The target is a response regulatory domain-containing protein from Paenibacillus, possibly a single domain of it: MLRVMIVDDEELAVQRLEMILSGIDDVEIGLASMNPQEAYDYARTHPVHLAFLDIAMPKINGLRLSTLLLELNPSISVVFVTGFDNYAIQAFDLNALDYLMKPVTLQRMLKTLDKARKR

The starting design is a 66-residue minibinder: MSAEEVIRAIREAPAGDKALVKRLTLDFLDEHPEYAADEKRAGPGQEERRRLHSELYRAWKEAMRR

The predicted pose of the binder on its target:
Amino acid sequence: MLRVMIVDDEELAVQRLEMILSGIDDVEIGLASMNPQEAYDYARTHPVHLAFLDIAMPKINGLRLSTLLLELNPSISVVFVTGFDNYAIQAFDLNALDYLMKPVTLQRMLKTLDKARKR
Amino acid sequence: MSAEEVIRAIREAPAGDKALVKRLTLDFLDEHPEYAADEKRAGPGQEERRRLHSELYRAWKEAMRR
């Protein structure tokens, strides 16, 4: 059972990932939030195996949130979700499990989850 | 199926038939990537697609709660 969190400041992006991930049997969504601070607070008190983080969020962007989550628990797998083709993000690698380009599809998500299961 | 047809089918799904709701939702999202378009990149009809996506989510959420 993979407990996941979803963090994106765009409501439709959160909703889409929630619908996709809820269709997958061994996935439990612990938090789906538009608020990076809420996500950090959740991870302090609940187990999280996998975090889907939008990069371009105001105040606390996804790269910063990833750093904060990994400081709490280095075992969290981070997947960045982005609408940008940004090679600099790949070179800046924070040990991310995967990078997903929007729009996220079920088929692409299944590949990411396969990586998470093999850890 | 169209967004309107999927929304109706989800709302009419028997209570507790979560497998049907999941299949309807996932099949639609796979067949219609245009409903996942970046909110910041509007095109013709994008406002209507966003409205229908929100309606789909509400129907899905309600059905999964039943």

The site is mostly helical, running from the target's Leu12 through Gln15, Arg16, Glu18, Met19, Ile20 and Ser22 to Gly23, with Glu10, Pro103 and Leu106 alongside. The binder meets it with its second and third helices and the loop between them. All structures and effects on binding here are computed, not measured. Each round edits the template, the best design so far.

What does L29V do in the second helix, where the binder's Leu29 rests against target Met19? The modelled interface deteriorates. No reliable pose emerges, perhaps because valine is shorter and less comfortable in a helix.

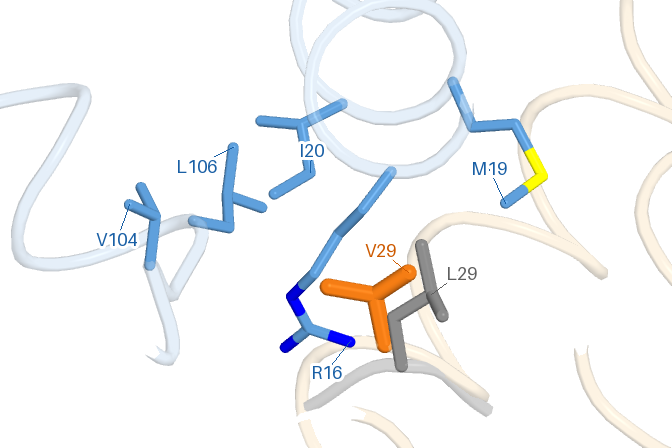
L29V near target Arg16, Met19 and Ile20, with the old side chain gray, the new one orange and target residues blue. Dashes in these pictures mark polar contacts in a single prediction; a bond that most other predictions lack is treated as absent in the text.

How do K40A and L56R fare together, given that the binder's Lys40 grazes target Glu10 from the loop and its Leu56 meets Met19 from the third helix? The pair scores far below the template, and its placement is uncertain. A charge beside greasy Met19 could be costly, but neither edit is tested alone.

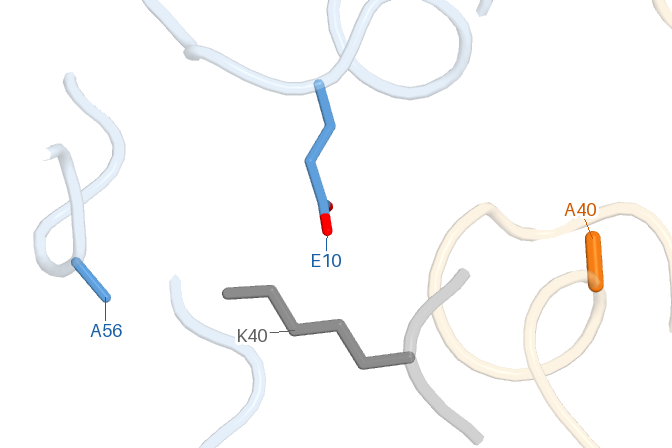
K40A overlaid on the template's pose, with target Glu10 and Ala56.

What about K22P with L26N? In the second helix, Lys22 touches target Gly23 and hydrogen-bonds to Ser22's backbone, while Leu26 lies against target Ile20, Gly23 and Leu106. The pair is predicted to be neutral, so the template stays. Pro22 keeps only Gly23, Asn26 keeps only Leu106, and binder Lys61 loses its salt bridge to target Glu18. A new hydrogen bond from binder His53 to target Gln15 may compensate.

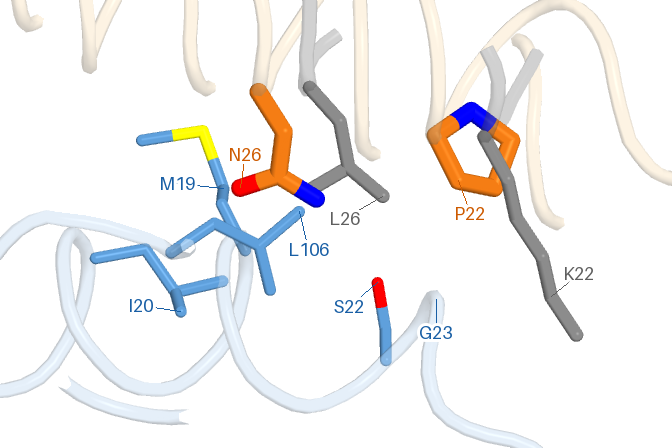
K22P and L26N beside target Ile20, Ser22, Gly23 and Leu106.

And if L26F puts a ring in place of the leucine touching target Ile20, Gly23 and Leu106? This is predicted to be deleterious. With no dependable pose the cause is unclear, though added hydrophobic bulk alone seems not to help.

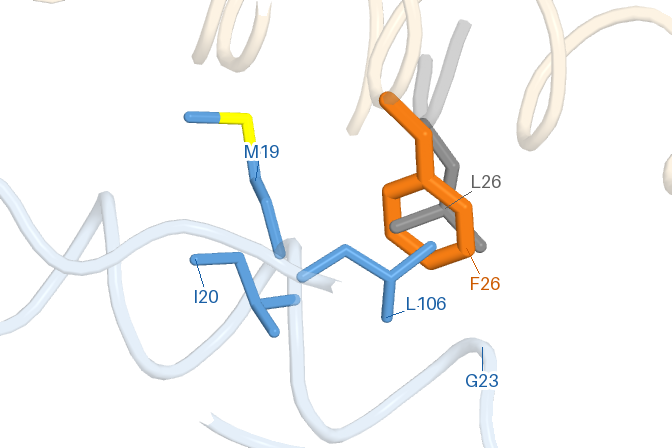
L26F among target Met19, Ile20, Gly23 and Leu106.

What comes of H53F in the third helix, where histidine lies against target Leu12 and Arg16? The modelled interface improves, and this becomes the template. Phe53 keeps those contacts and adds target Gln15 and Met19, although binder Leu56 lets go of Met19. A nonpolar ring probably suits this floor of hydrophobic side chains and the carbon stems of polar ones.

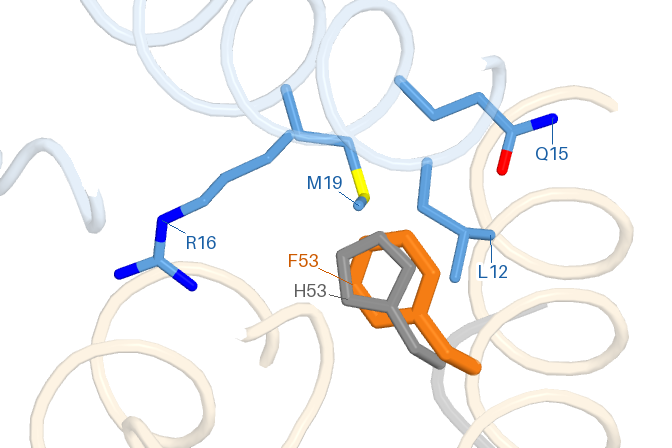
H53F with target Leu12, Gln15, Arg16 and Met19.

How does the second helix take T25Y with D30Y, when Thr25 contacts target Met19 and Asp30 only brushes target Leu106? The pair is predicted to be severely damaging. The binder has no convincing placement; the rings may crowd the interface, but their effects cannot be separated.

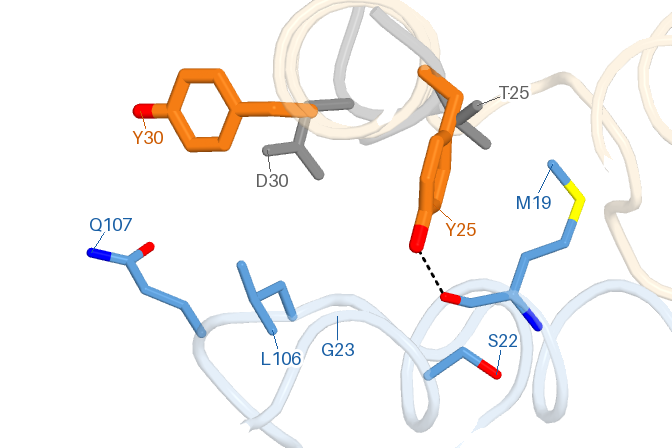
T25Y and D30Y near target Met19, Ser22 and Leu106.

What follows from E39A, at a loop glutamate with no stable target contact in this template? The variant scores below the template. Yet Ala39 makes a backbone hydrogen bond to target Glu10, and binder Ala36 and Ala37 pick up target Pro103 and Leu12, respectively. These gains leave the decline unexplained.

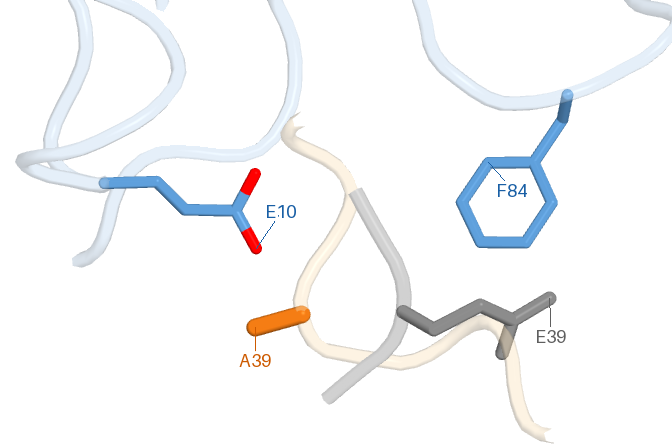
E39A with target Glu10 and Phe84.

Does A19E matter, when this second-helix alanine has no lasting contact with the target? It is predicted to be beneficial and joins the template. Glu19 lies near the like charge of target Asp25, and binder Ala36 gains target Pro103. Meanwhile binder Lys22 and Tyr35 lose hydrogen bonds to the target's backbone or Arg16, and Phe53 leaves target Gln15. The contacts offer no clear reason for the gain.

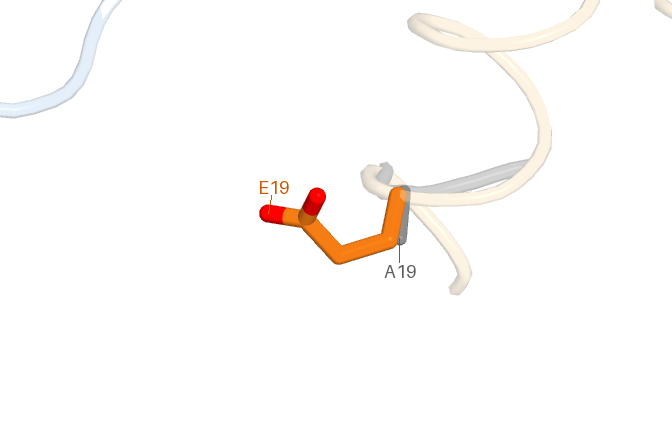
A19E, with no target residue close enough to draw.

What happens with E39N and F53I, where Glu39 now touches target Glu10 and Phe53 covers target Leu12, Arg16 and Met19? The modelled interface deteriorates sharply, leaving no trustworthy pose. Isoleucine is hydrophobic but may lack the ring's broad face; the loop edit could also contribute.

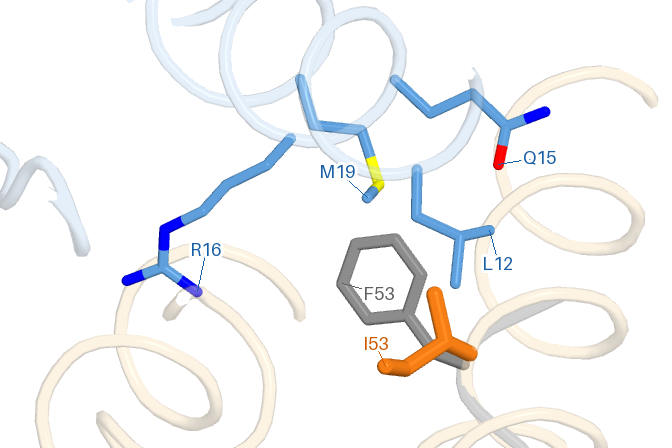
F53I overlaid on the template's pose, with target Leu12, Gln15, Arg16 and Met19.

Consider L29A with Y57R: what is their effect? Leu29 touches target Arg16 and Met19, with a backbone hydrogen bond to Arg16. Tyr57, in the third helix, spans target Gln15, Glu18 and Met19 and hydrogen-bonds to Glu18. The variant scores far below the template and cannot be placed reliably. Arginine could in principle pair with Glu18, but the edits together probably remove too much packing around Met19.

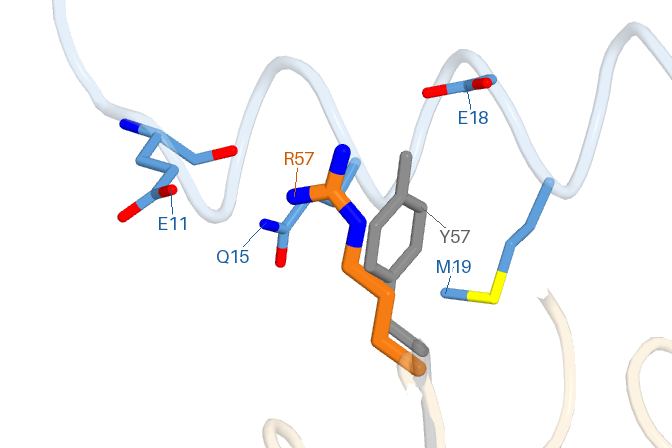
Y57R overlaid on the template's pose, with target Gln15, Glu18 and Met19.

What does F53Q do by itself to the position covering target Leu12, Arg16 and Met19? It is predicted to be strongly deleterious. No clear pose forms, and a flexible, polar amide is presumably a poor substitute for the flat ring.

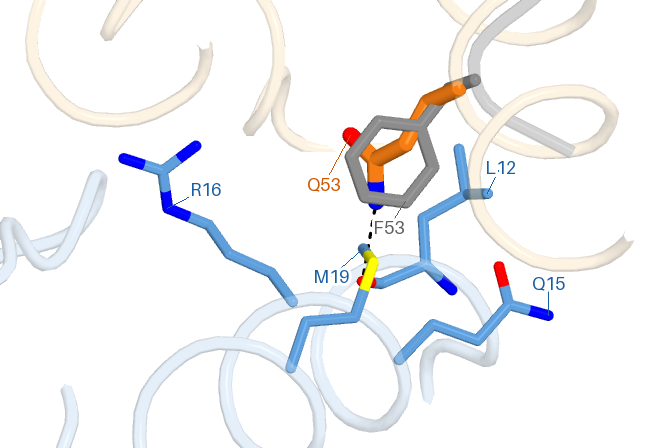
F53Q with target Leu12, Gln15, Arg16 and Met19.

How about Y35E, at a loop tyrosine that just skims target Arg16? The modelled interface deteriorates greatly. Glu35 only grazes target Pro103; binder Leu29 loses Met19 and Ala36 loses Pro103, though Phe53 regains Gln15. The tyrosine may support the loop's shape more than it grips the target.

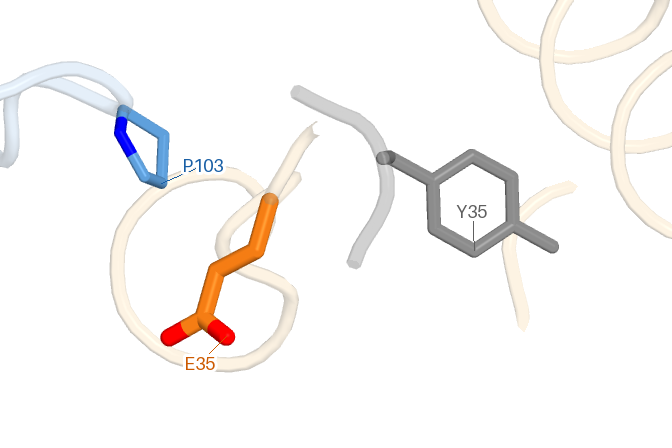
Y35E near target Pro103, with the earlier binder overlaid on the new pose.

Next door, what does A36V change for the alanine resting on target Pro103? It is predicted to be highly damaging. Val36 still meets Pro103 and binder Lys40 gains target Glu10, but binder Leu26 loses target Leu106. The branched side chain may nudge the binder out of position, though these small shifts hardly account for so large a fall.

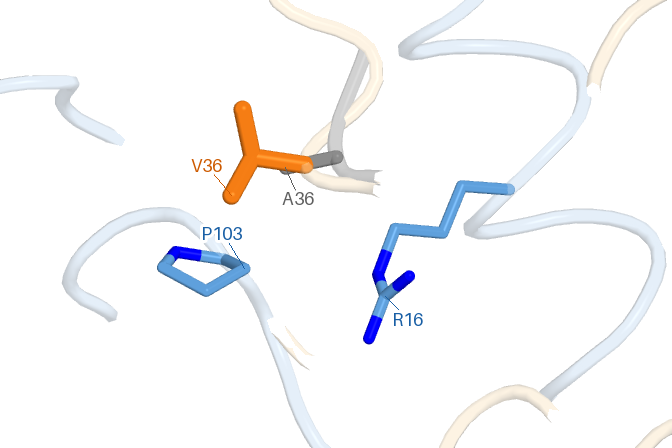
A36V beside target Arg16 and Pro103.

Where does Y57N lead, replacing the ring that spans target Gln15, Glu18 and Met19 and hydrogen-bonds to Glu18? It scores far below the template, without a credible pose. Asparagine can form hydrogen bonds too, but probably lacks the reach and surface needed here.

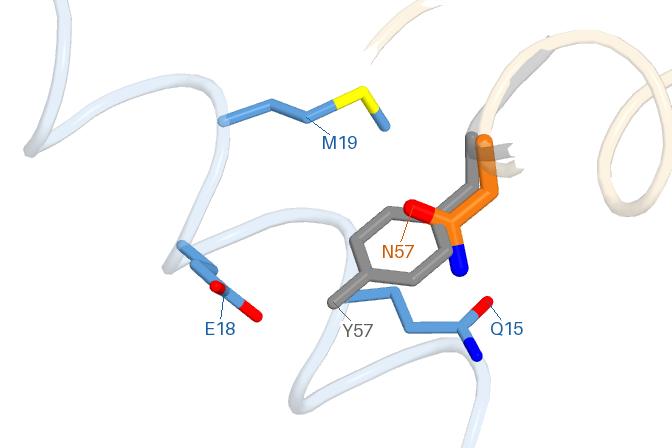
Y57N overlaid on the template's pose, with target Gln15, Glu18 and Met19.

What of L26Y with R50D, when Leu26 touches target Ile20 and Leu106, and the third helix's Arg50 touches target Leu12? The pair is predicted to be advantageous, and both edits are carried forward. Tyr26 keeps leucine's contacts, adds Gly23, and hydrogen-bonds to the backbone of Ile20 and Gly23, while Asp50 still meets Leu12. Binder Leu29 moves from target Met19 to Ile20, Ala36 trades Pro103 for Leu12, and Tyr35 recovers its backbone hydrogen bond to Arg16. The hydroxyl may supply an anchor that phenylalanine lacked, but neither edit can be credited alone.

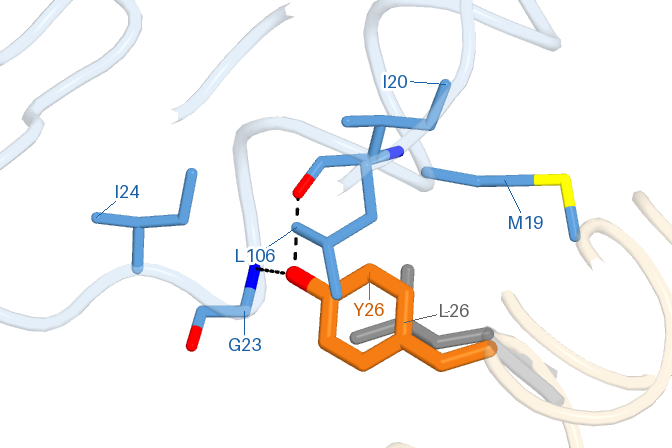
L26Y with target Ile20, Gly23, Ile24 and Leu106.

What results from T25A, which trims the threonine lying against target Met19? The modelled interface deteriorates. Ala25 scarcely reaches Met19, binder Tyr26 stops packing against target Gly23, and Leu29 loses Ile20. Threonine's modest bulk probably helps seat this helix.

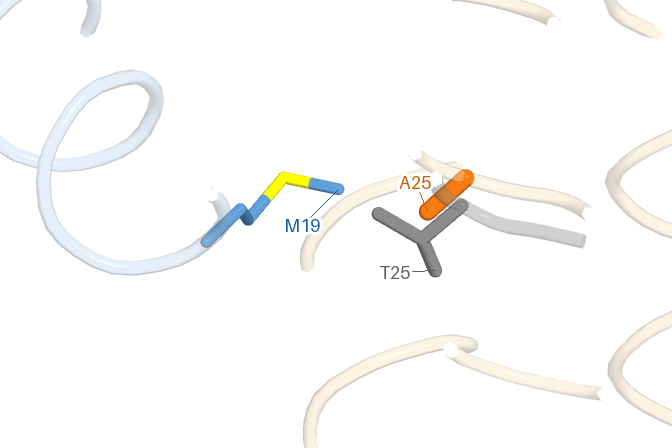
T25A beside target Met19.

The best design overall carries A19E, L26Y, R50D and H53F, and scores far above the start with a confidently modelled interface: MSAEEVIRAIREAPAGDKELVKRLTYDFLDEHPEYAADEKRAGPGQEERDRLFSELYRAWKEAMRR

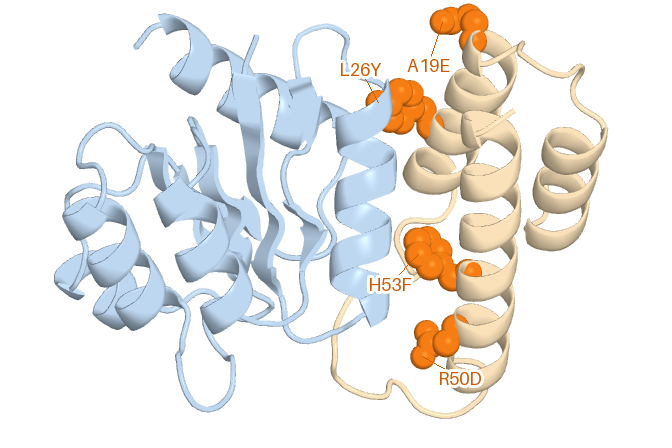
The final complex, with the target pale blue, the binder pale orange and side chains changed from the start as orange spheres.

So what does this target want? The predictions favor covering its Met19 and the surrounding helix with well-fitted, largely nonpolar surfaces. On the binder's third helix, that means phenylalanine at 53, reaching to target Leu12, and tyrosine at 57, combining packing with a hydrogen bond to target Glu18. Binder Leu56 and Trp60 add packing and Lys61 a salt bridge, though none is tested alone.

On the second helix, they favor threonine at 25, leucine at 29 and, together with Asp50, a tyrosine at 26 that bonds to the target's backbone. Glu19 is favored for reasons the contacts do not show. In the loop they favor keeping Tyr35, a small Ala36 and Glu39, even where direct contact is light. They argue against swapping the rings at 53 and 57 for smaller polar groups, trimming positions 25 and 29, or adding bulk simply because it is hydrophobic.